Tuning a minibinder against Rcas_2007

A tryptophan marked the binding site on Rcas_2007, a UPF0102 protein from Roseiflexus castenholzii. It shared a helix with a methionine, a phenylalanine and several arginines, beside hydrophobic strand residues and a loop. The binder was a helical miniprotein of 64 residues.

Target sequence: MTGRRTRLGDWGETMAARFLARRGYEVLARKWRCAAGEIDIVARHDGDLVFVEVRTRRGRDPGMAAESITNAKRARLMALADAFLAAHDLPSNTPWRIDVVAISVGLRAQEVSIEHIPYAVEEA

Starting binder: MKTREEIAEELKEKFEEALEKASGDDYYELKEAYYFLMNDIKNEKYFKEDAKEAEEALEEFYSK

A model of the two together, with the target as the first chain:
């Protein structure tokens, strides 16, 4: 008997990780934490480290996937990236990016959608 | 011999029935299995595994 998930957010992270793995991403970590905070998924794809924010909502939320990452969130994600590189003895010039995976869950069986937004960091 | 589309259609009916009965973690486990089953019909690499996992999820649900 497989373990059960008890929260929508945890389920969304599992869905996102499985979705990304099938698209050729190597999932390196989930819920990675350091003093700067927590990132939902860390993966590798095409030589890049990819830090993934997972957004999961019940019902339809048009534009959830397209929401920009705030300046405060961007700064925290940059700090998390630096911490991850240091903690894993990776060069500070290791290429990395931030992606969003947005998951919408409706009441009907077929009402699950996953949208992947590569390079979701907004540049100022 | 059944096509991937025929296999998926047969399991779809079972999932729709099970999802009407399921609650809590069972609901989300069934929804996950159903999502990948239906979305990988055209992906020969993963479909056989998805169909097996889907059948196992239904068996587990109904064994309770």
């Amino acid at each position: 008997m497989t373990g059960r998930r008890t929260r929508l957010g945890d389920w969304g992270e599992t869905m996102a990780a499985r979705f990304l793995a099938r698209r050729g991403y190597e999932v390196l970590a989930r819920k990675w934490r350091c003093a700067a905070g927590e990132i939902d998924i860390v993966a590798r794809h095409d030589g890049d480290l990819v830090f993934v924010e997972v957004r999961t909502r019940r019902g339809r939320d048009p534009g959830m996937a397209a929401e920009s990452i705030t300046n405060a969130k961007r700064a925290r994600l940059m700090a998390l990236a630096d911490a991850f590189l240091a903690a894993h003895d990776l060069p500070s010039n290791t290429p990395w990016r931030i992606d969003v995976v947005a998951i919408s869950v409706g009441l009907r069986a077929q009402e699950v959608s996953i949208e992947h937004i590569p390079y979701a960091v907004e540049e100022a | 011999m059944k096509t991937r589309e025929e296999i998926a259609e047969e399991l779809k009916e079972k999932f729709e029935e099970a999802l009407e009965k399921a609650s809590g973690d069972d609901y989300y486990e069934l929804k996950e299995a159903y999502y990948f089953l239906m979305n990988d019909i055209k992906n020969e690499k993963y479909f056989k595994e998805d169909a097996k996992e889907a059948e196992e999820a239904l068996e587990e649900f109904y064994s309770k």

The binder's second helix ran past the target's Trp11 and Met15, its first helix reached the target loop at Ala109, and its third faced the target's Arg18 and Arg22. Every structure and outcome here came from prediction, not from measurement. Each mutant was made from, and compared with, the best binder so far, called the template.

1. Y46I was predicted to leave binding about the same. In the binder's third helix, Tyr46 had rested against the target's Arg22, which isoleucine hardly reached. That contact appeared dispensable, and the starting design remained the template.

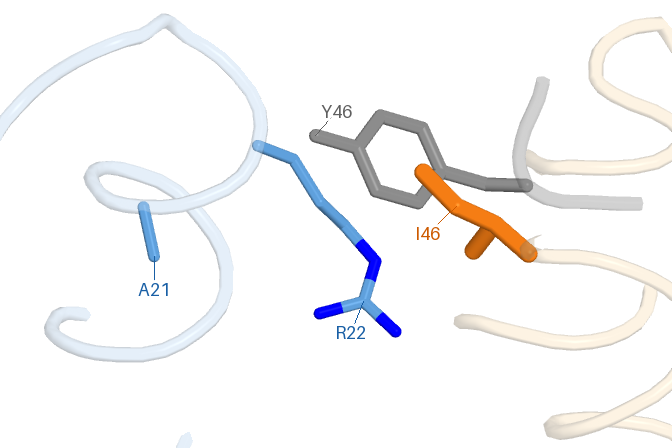
Y46I, with the old side chain in gray, the new one in orange, and the target's Ala21 and Arg22 in blue. The close-ups each come from a single predicted structure, whose polar contacts are dashed; the description keeps to bonds found in a majority of the models.

2. Y28D+Y35A diminished predicted binding. On the binder's second helix, Tyr28 had contacted the target's Leu8 and Trp11 and hydrogen-bonded to Arg58, while Tyr35 had covered the target's Met15, Val112 and Ile114. The mutant could not be placed reliably. Lost aromatic packing was a plausible cause, though neither change could be blamed alone.

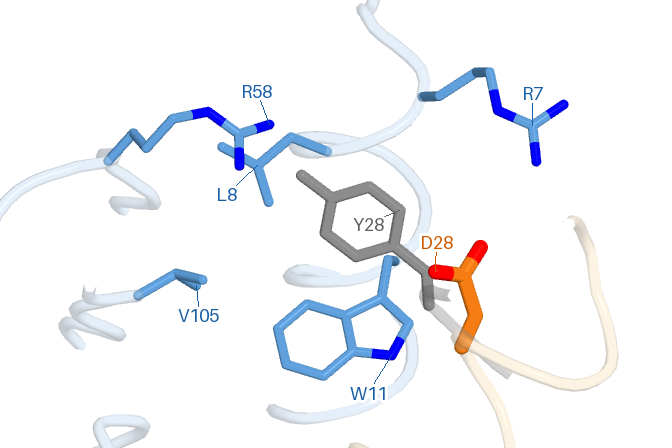
Y28D with the target's Leu8, Trp11 and Arg58.

3. Y35R was predicted to diminish binding sharply, and it gave no trustworthy pose. The binder's Tyr35 had occupied a hydrophobic patch between the target's helix and strands. Arginine probably suited it poorly, since burying a charge without a partner is costly.

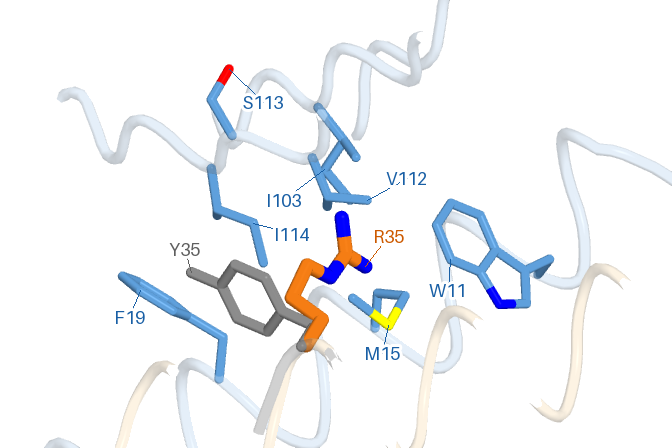
Y35R, laid onto the template's pose, with the target's Met15, Val112 and Ile114.

4. With F36E, predicted binding was greatly diminished. The binder's Phe36 had nestled among the target's Met15, Arg18, Phe19 and Arg22, and the mutant's placement was uncertain. Nearby arginines might seem to invite glutamate, but their long side chains also offer packing surface, which apparently mattered more here.

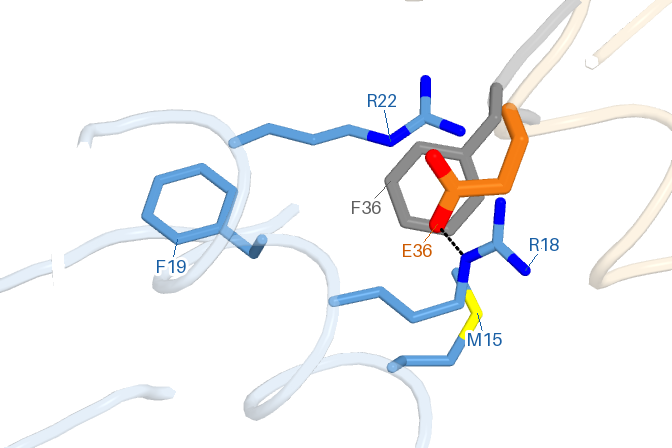
F36E with the target's Met15, Arg18, Phe19 and Arg22.

5. E16K+E32H made little difference to predicted binding. Binder position 16 lost only a glancing contact with the target's Ala109. His32 traded a salt bridge to the target's Arg18 for a hydrogen bond and lay against Trp11 and Met15, while the binder's Glu49 paired with the target's Arg22. These exchanges may have balanced out.

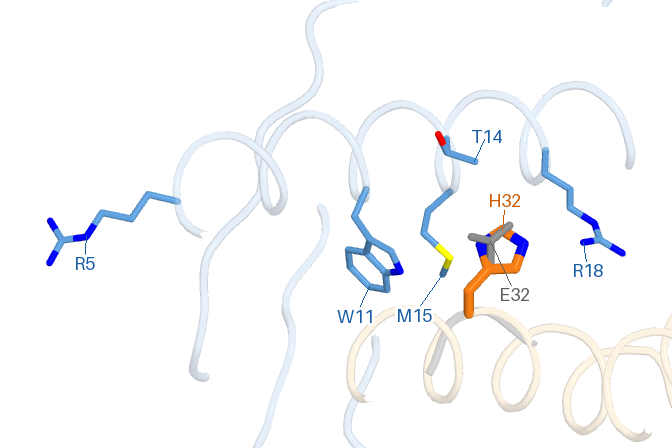
E32H with the target's Trp11, Met15 and Arg18.

6. E9K left predicted binding essentially unchanged. Neither side chain at this position in the binder's first helix made lasting contact with the target, which probably explained why reversing the charge was tolerated.

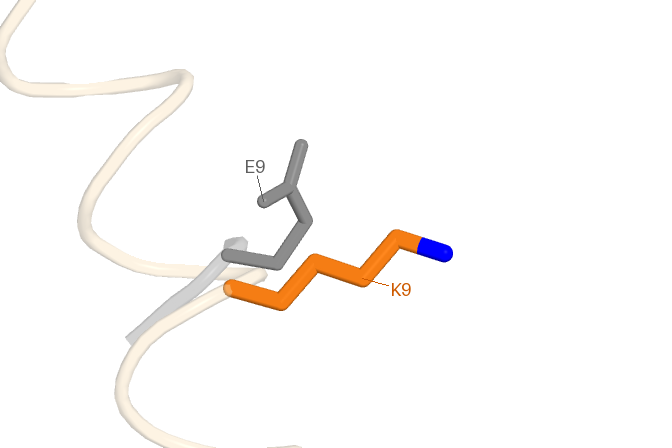
E9K, with no target residue near enough to draw.

7. K31G+E53H was predicted to bind much like the template. The binder's Lys31 had touched the target's Val105 and Val112 and hydrogen-bonded to the loop backbone, and its Glu53 had formed a salt bridge with the target's Arg18. Those interactions faded, but new ones may have compensated: the binder's Tyr27 and Tyr28 reached the target's Ala109 and Val105, respectively.

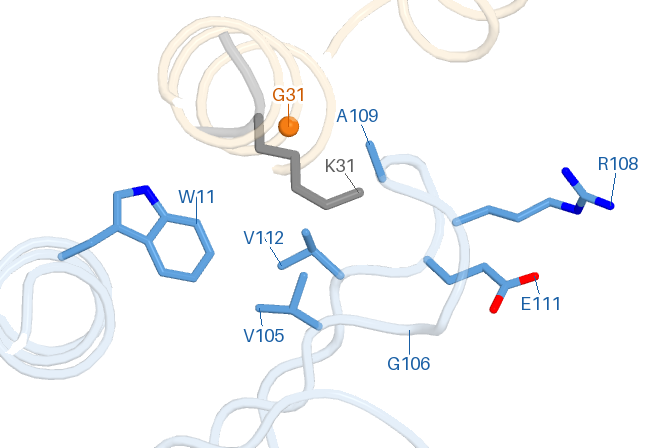
K31G with the target's Val105, Gly106, Arg108 and Val112.

8. D25Y+E32V was predicted to diminish binding, with no dependable pose to inspect. The binder's Asp25 had lacked a stable partner, whereas its Glu32 had paired with the target's Arg18. Valine could not supply that salt bridge, a possible cause, though the two changes were not separated.

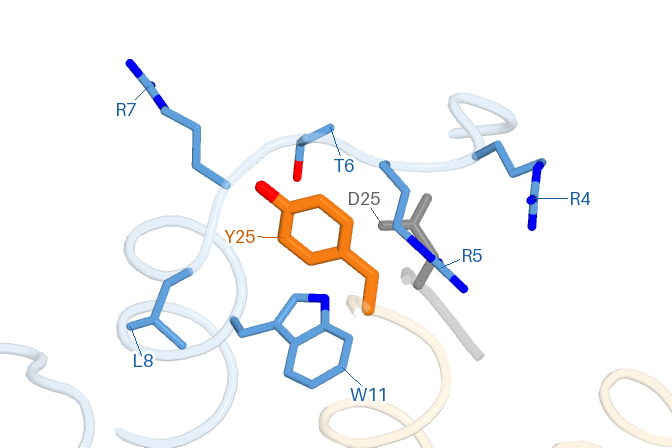
D25Y with the target's Arg7, Leu8 and Trp11.

9. D25Q had no clear effect on predicted binding. Early in the binder's second helix, glutamine brushed the target from Gly3 to Thr6, and the binder's Tyr28 also met Thr6. These peripheral contacts seemed to add little, and the starting design was still the template.

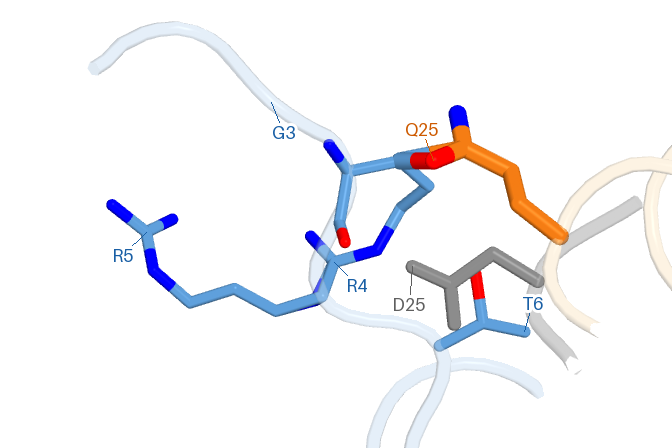
D25Q with the target's Gly3, Arg4, Arg5 and Thr6.

10. L19V was predicted to boost binding greatly, and this mutant became the template. Leucine and valine both leaned from the binder's first helix onto the target's Ala109, so their contacts did not explain the gain. The shorter side chain may have let the binder settle better against the loop.

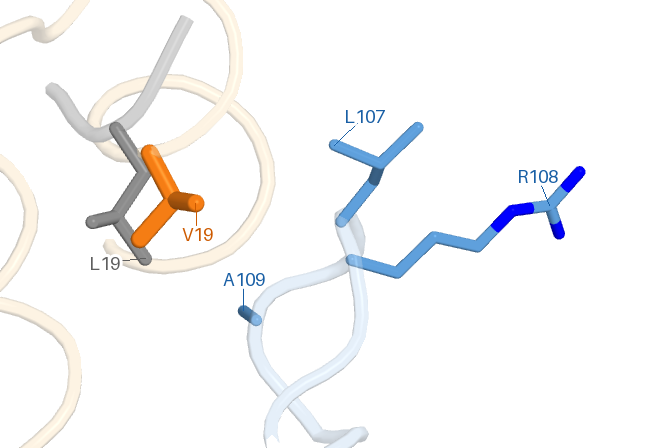
L19V with the target's Leu107, Arg108 and Ala109.

11. D25W+K31F diminished predicted binding. In the new template, Asp25 formed a salt bridge with the target's Arg7, which tryptophan replaced with packing against Arg7, Leu8 and Trp11. The binder's Phe31 lay along the target loop but lacked lysine's hydrogen bonds to the Gly106 and Arg108 backbone. Added bulk apparently did not repay the pair's polar losses.

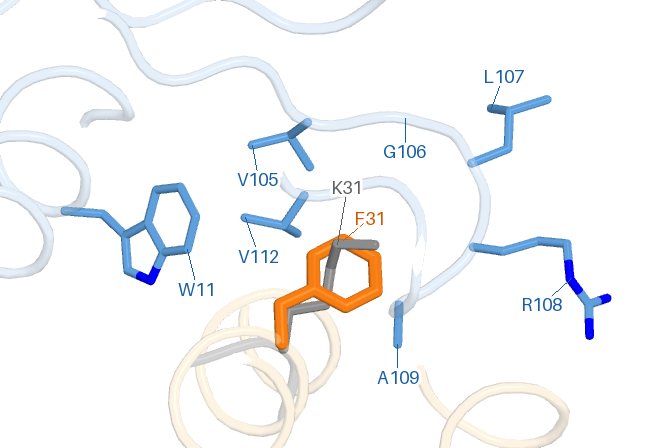
K31F with the target's Val105, Gly106, Arg108, Ala109 and Val112.

12. After D40N, predicted binding held steady. The binder's Asp40 had made a salt bridge with the target's Arg22, which asparagine only grazed. The bridge may have been redundant, since the binder's Asp50 could also pair with that arginine.

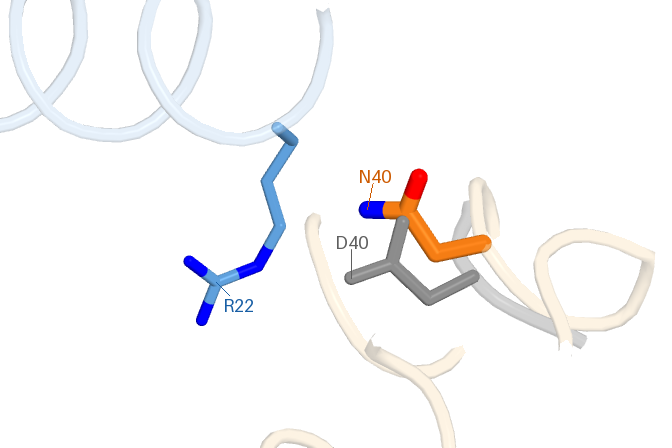
D40N with the target's Arg22.

13. E32W was predicted to diminish binding severely. Tryptophan kept glutamate's packing against the target's Trp11, Met15 and Arg18 and added Thr14, but the salt bridge to Arg18 disappeared. A polar partner for that arginine seemed more valuable than a large ring, which may also have crowded the site.

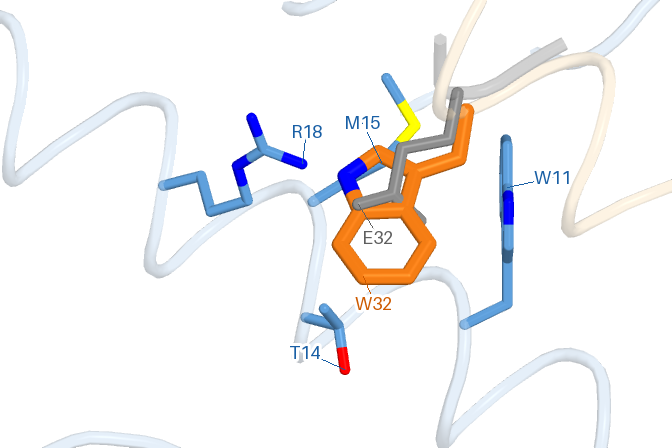
E32W with the target's Trp11, Thr14, Met15 and Arg18.

14. K31D strongly diminished predicted binding. Aspartate hydrogen-bonded to the target's Gln110 backbone in place of lysine's bonds to Gly106 and Arg108, and the binder's Tyr27 and Tyr34 also shifted their loop contacts. Because glycine had been tolerated here in a double mutant, the likelier problem was negative charge near backbone carbonyls, more than the absence of lysine.

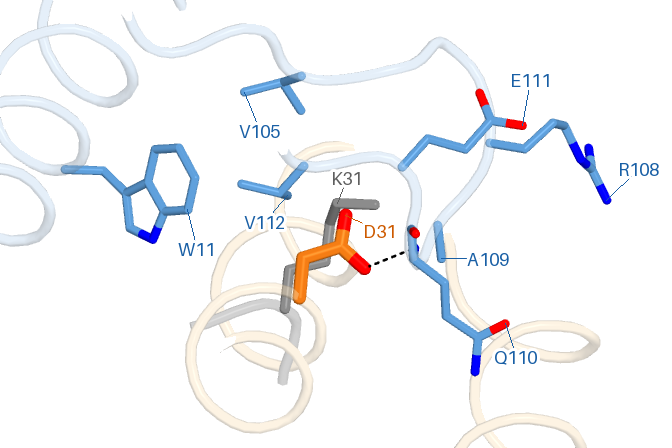
K31D with the target's Arg108, Ala109, Gln110 and Val112.

15. F15L+D40S was predicted to boost binding, and both changes joined L19V in the template. The binder's Phe15 had skimmed the target's Ala109, while leucine made no persistent contact. Its Ser40 gave up the salt bridge to the target's Arg22. These contacts did not account for the improvement, and neither change could take sole credit.

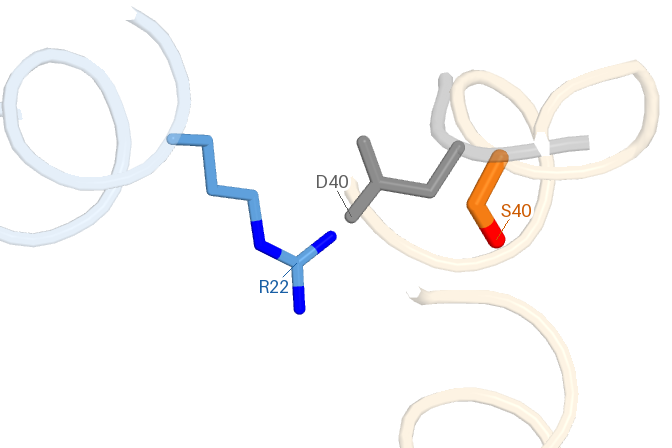
D40S with the target's Arg22.

16. F36L was predicted to diminish binding by a wide margin. Leucine lost the ring's packing against the target's Met15 and Phe19 and scarcely reached Arg18 and Arg22. The binder's Asp50 also lost its bridge to Arg18. Together with F36E, this suggested that the pocket needed phenylalanine's size and shape as well as its hydrophobicity.

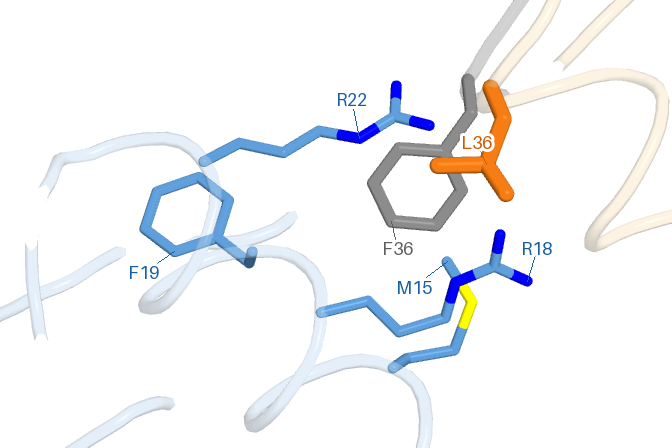
F36L with the target's Met15, Arg18, Phe19 and Arg22.

17. E16K on its own was neutral for predicted binding. The binder's Glu16 had only lightly touched the target's Ala109 and Gln110, and lysine stayed at the fringe of Ala109. Charge appeared unimportant at this edge.

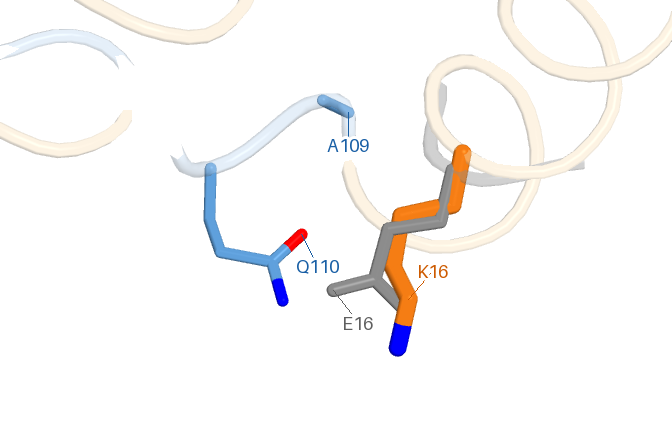
E16K with the target's Ala109 and Gln110.

18. Y27R+E32I diminished predicted binding. The binder's Arg27 lacked tyrosine's hydrogen bonds to the target backbone at Gly106 and Leu107. Its Ile32 still met the target's Trp11 and Met15, but Arg18 lost its salt bridges to binder positions 32 and 50. Either change, or both, could have been responsible.

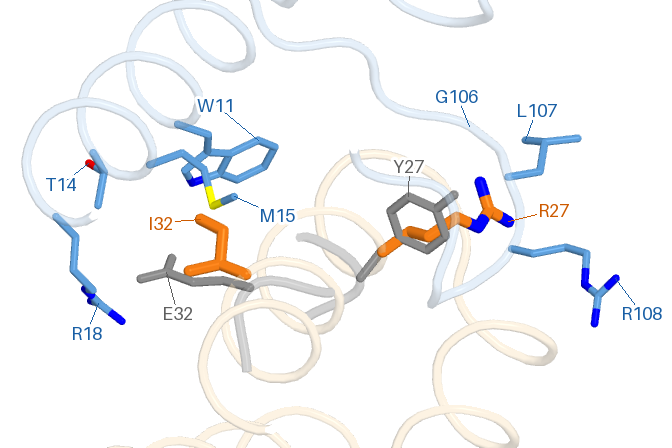
Y27R+E32I with the target's Trp11, Met15, Arg18, Gly106 and Leu107.

19. Y27W was predicted to boost binding and was kept. Tryptophan exchanged tyrosine's hydrogen bonds for packing against the target's Val105 and Leu107, hydrophobic residues that plausibly suited its broader ring. The binder's Lys31 moved off the target's Val105 and Val112 and gained a hydrogen bond to the Glu111 backbone, while the binder's Glu16 settled against the target's Ala109.

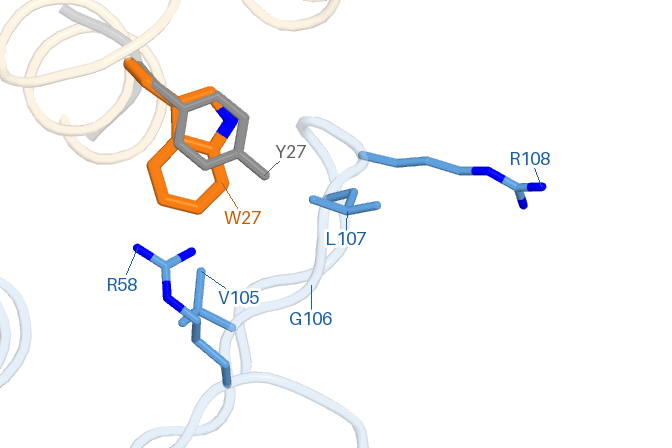
Y27W with the target's Val105, Gly106 and Leu107.

The best design overall carried F15L+L19V+Y27W+D40S. It was predicted to bind far better than the starting design, with a confidently modelled interface.

Final binder: MKTREEIAEELKEKLEEAVEKASGDDWYELKEAYYFLMNSIKNEKYFKEDAKEAEEALEEFYSK

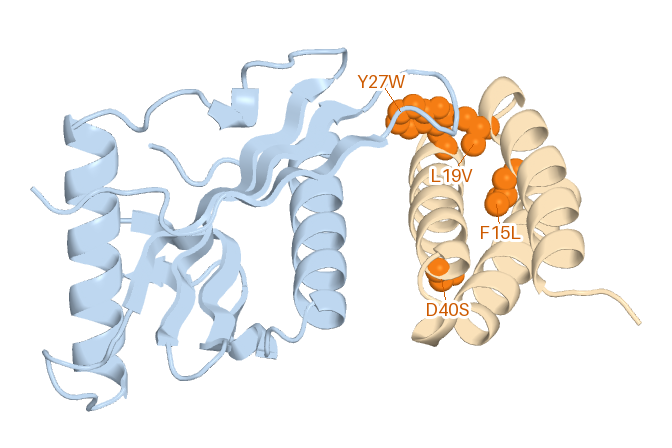
The final complex, with the target in pale blue, the binder in pale orange, and the side chains of F15L+L19V+Y27W+D40S as orange spheres.

The predictions favored an aromatic face on the binder's second helix. Tyr35 covered the target's Met15, Val112 and Ile114, Phe36 filled the pocket by the target's Phe19, and tryptophan at position 27 suited the target's Val105 and Leu107. The binder's Tyr28 lay against the target's Trp11, although it was never tested alone. Around this core, the predictions favored a polar partner for the target's Arg18 at binder position 32, either glutamate or possibly histidine, and valine over leucine at binder position 19. The binder's Leu15 and Ser40 were favored as a pair, and its Lys31 fitted the target's loop backbone without appearing essential.

On the binder, the changes to avoid were arginine at 35, glutamate or leucine at 36, aspartate at 31, and tryptophan or probably other hydrophobic residues at 32. Positions 9, 16, 40 and 46 tolerated the changes tried. Extra contact alone did not reliably boost predicted binding: this target appeared to want rings on its hydrophobic patches and a polar partner beside its Arg18.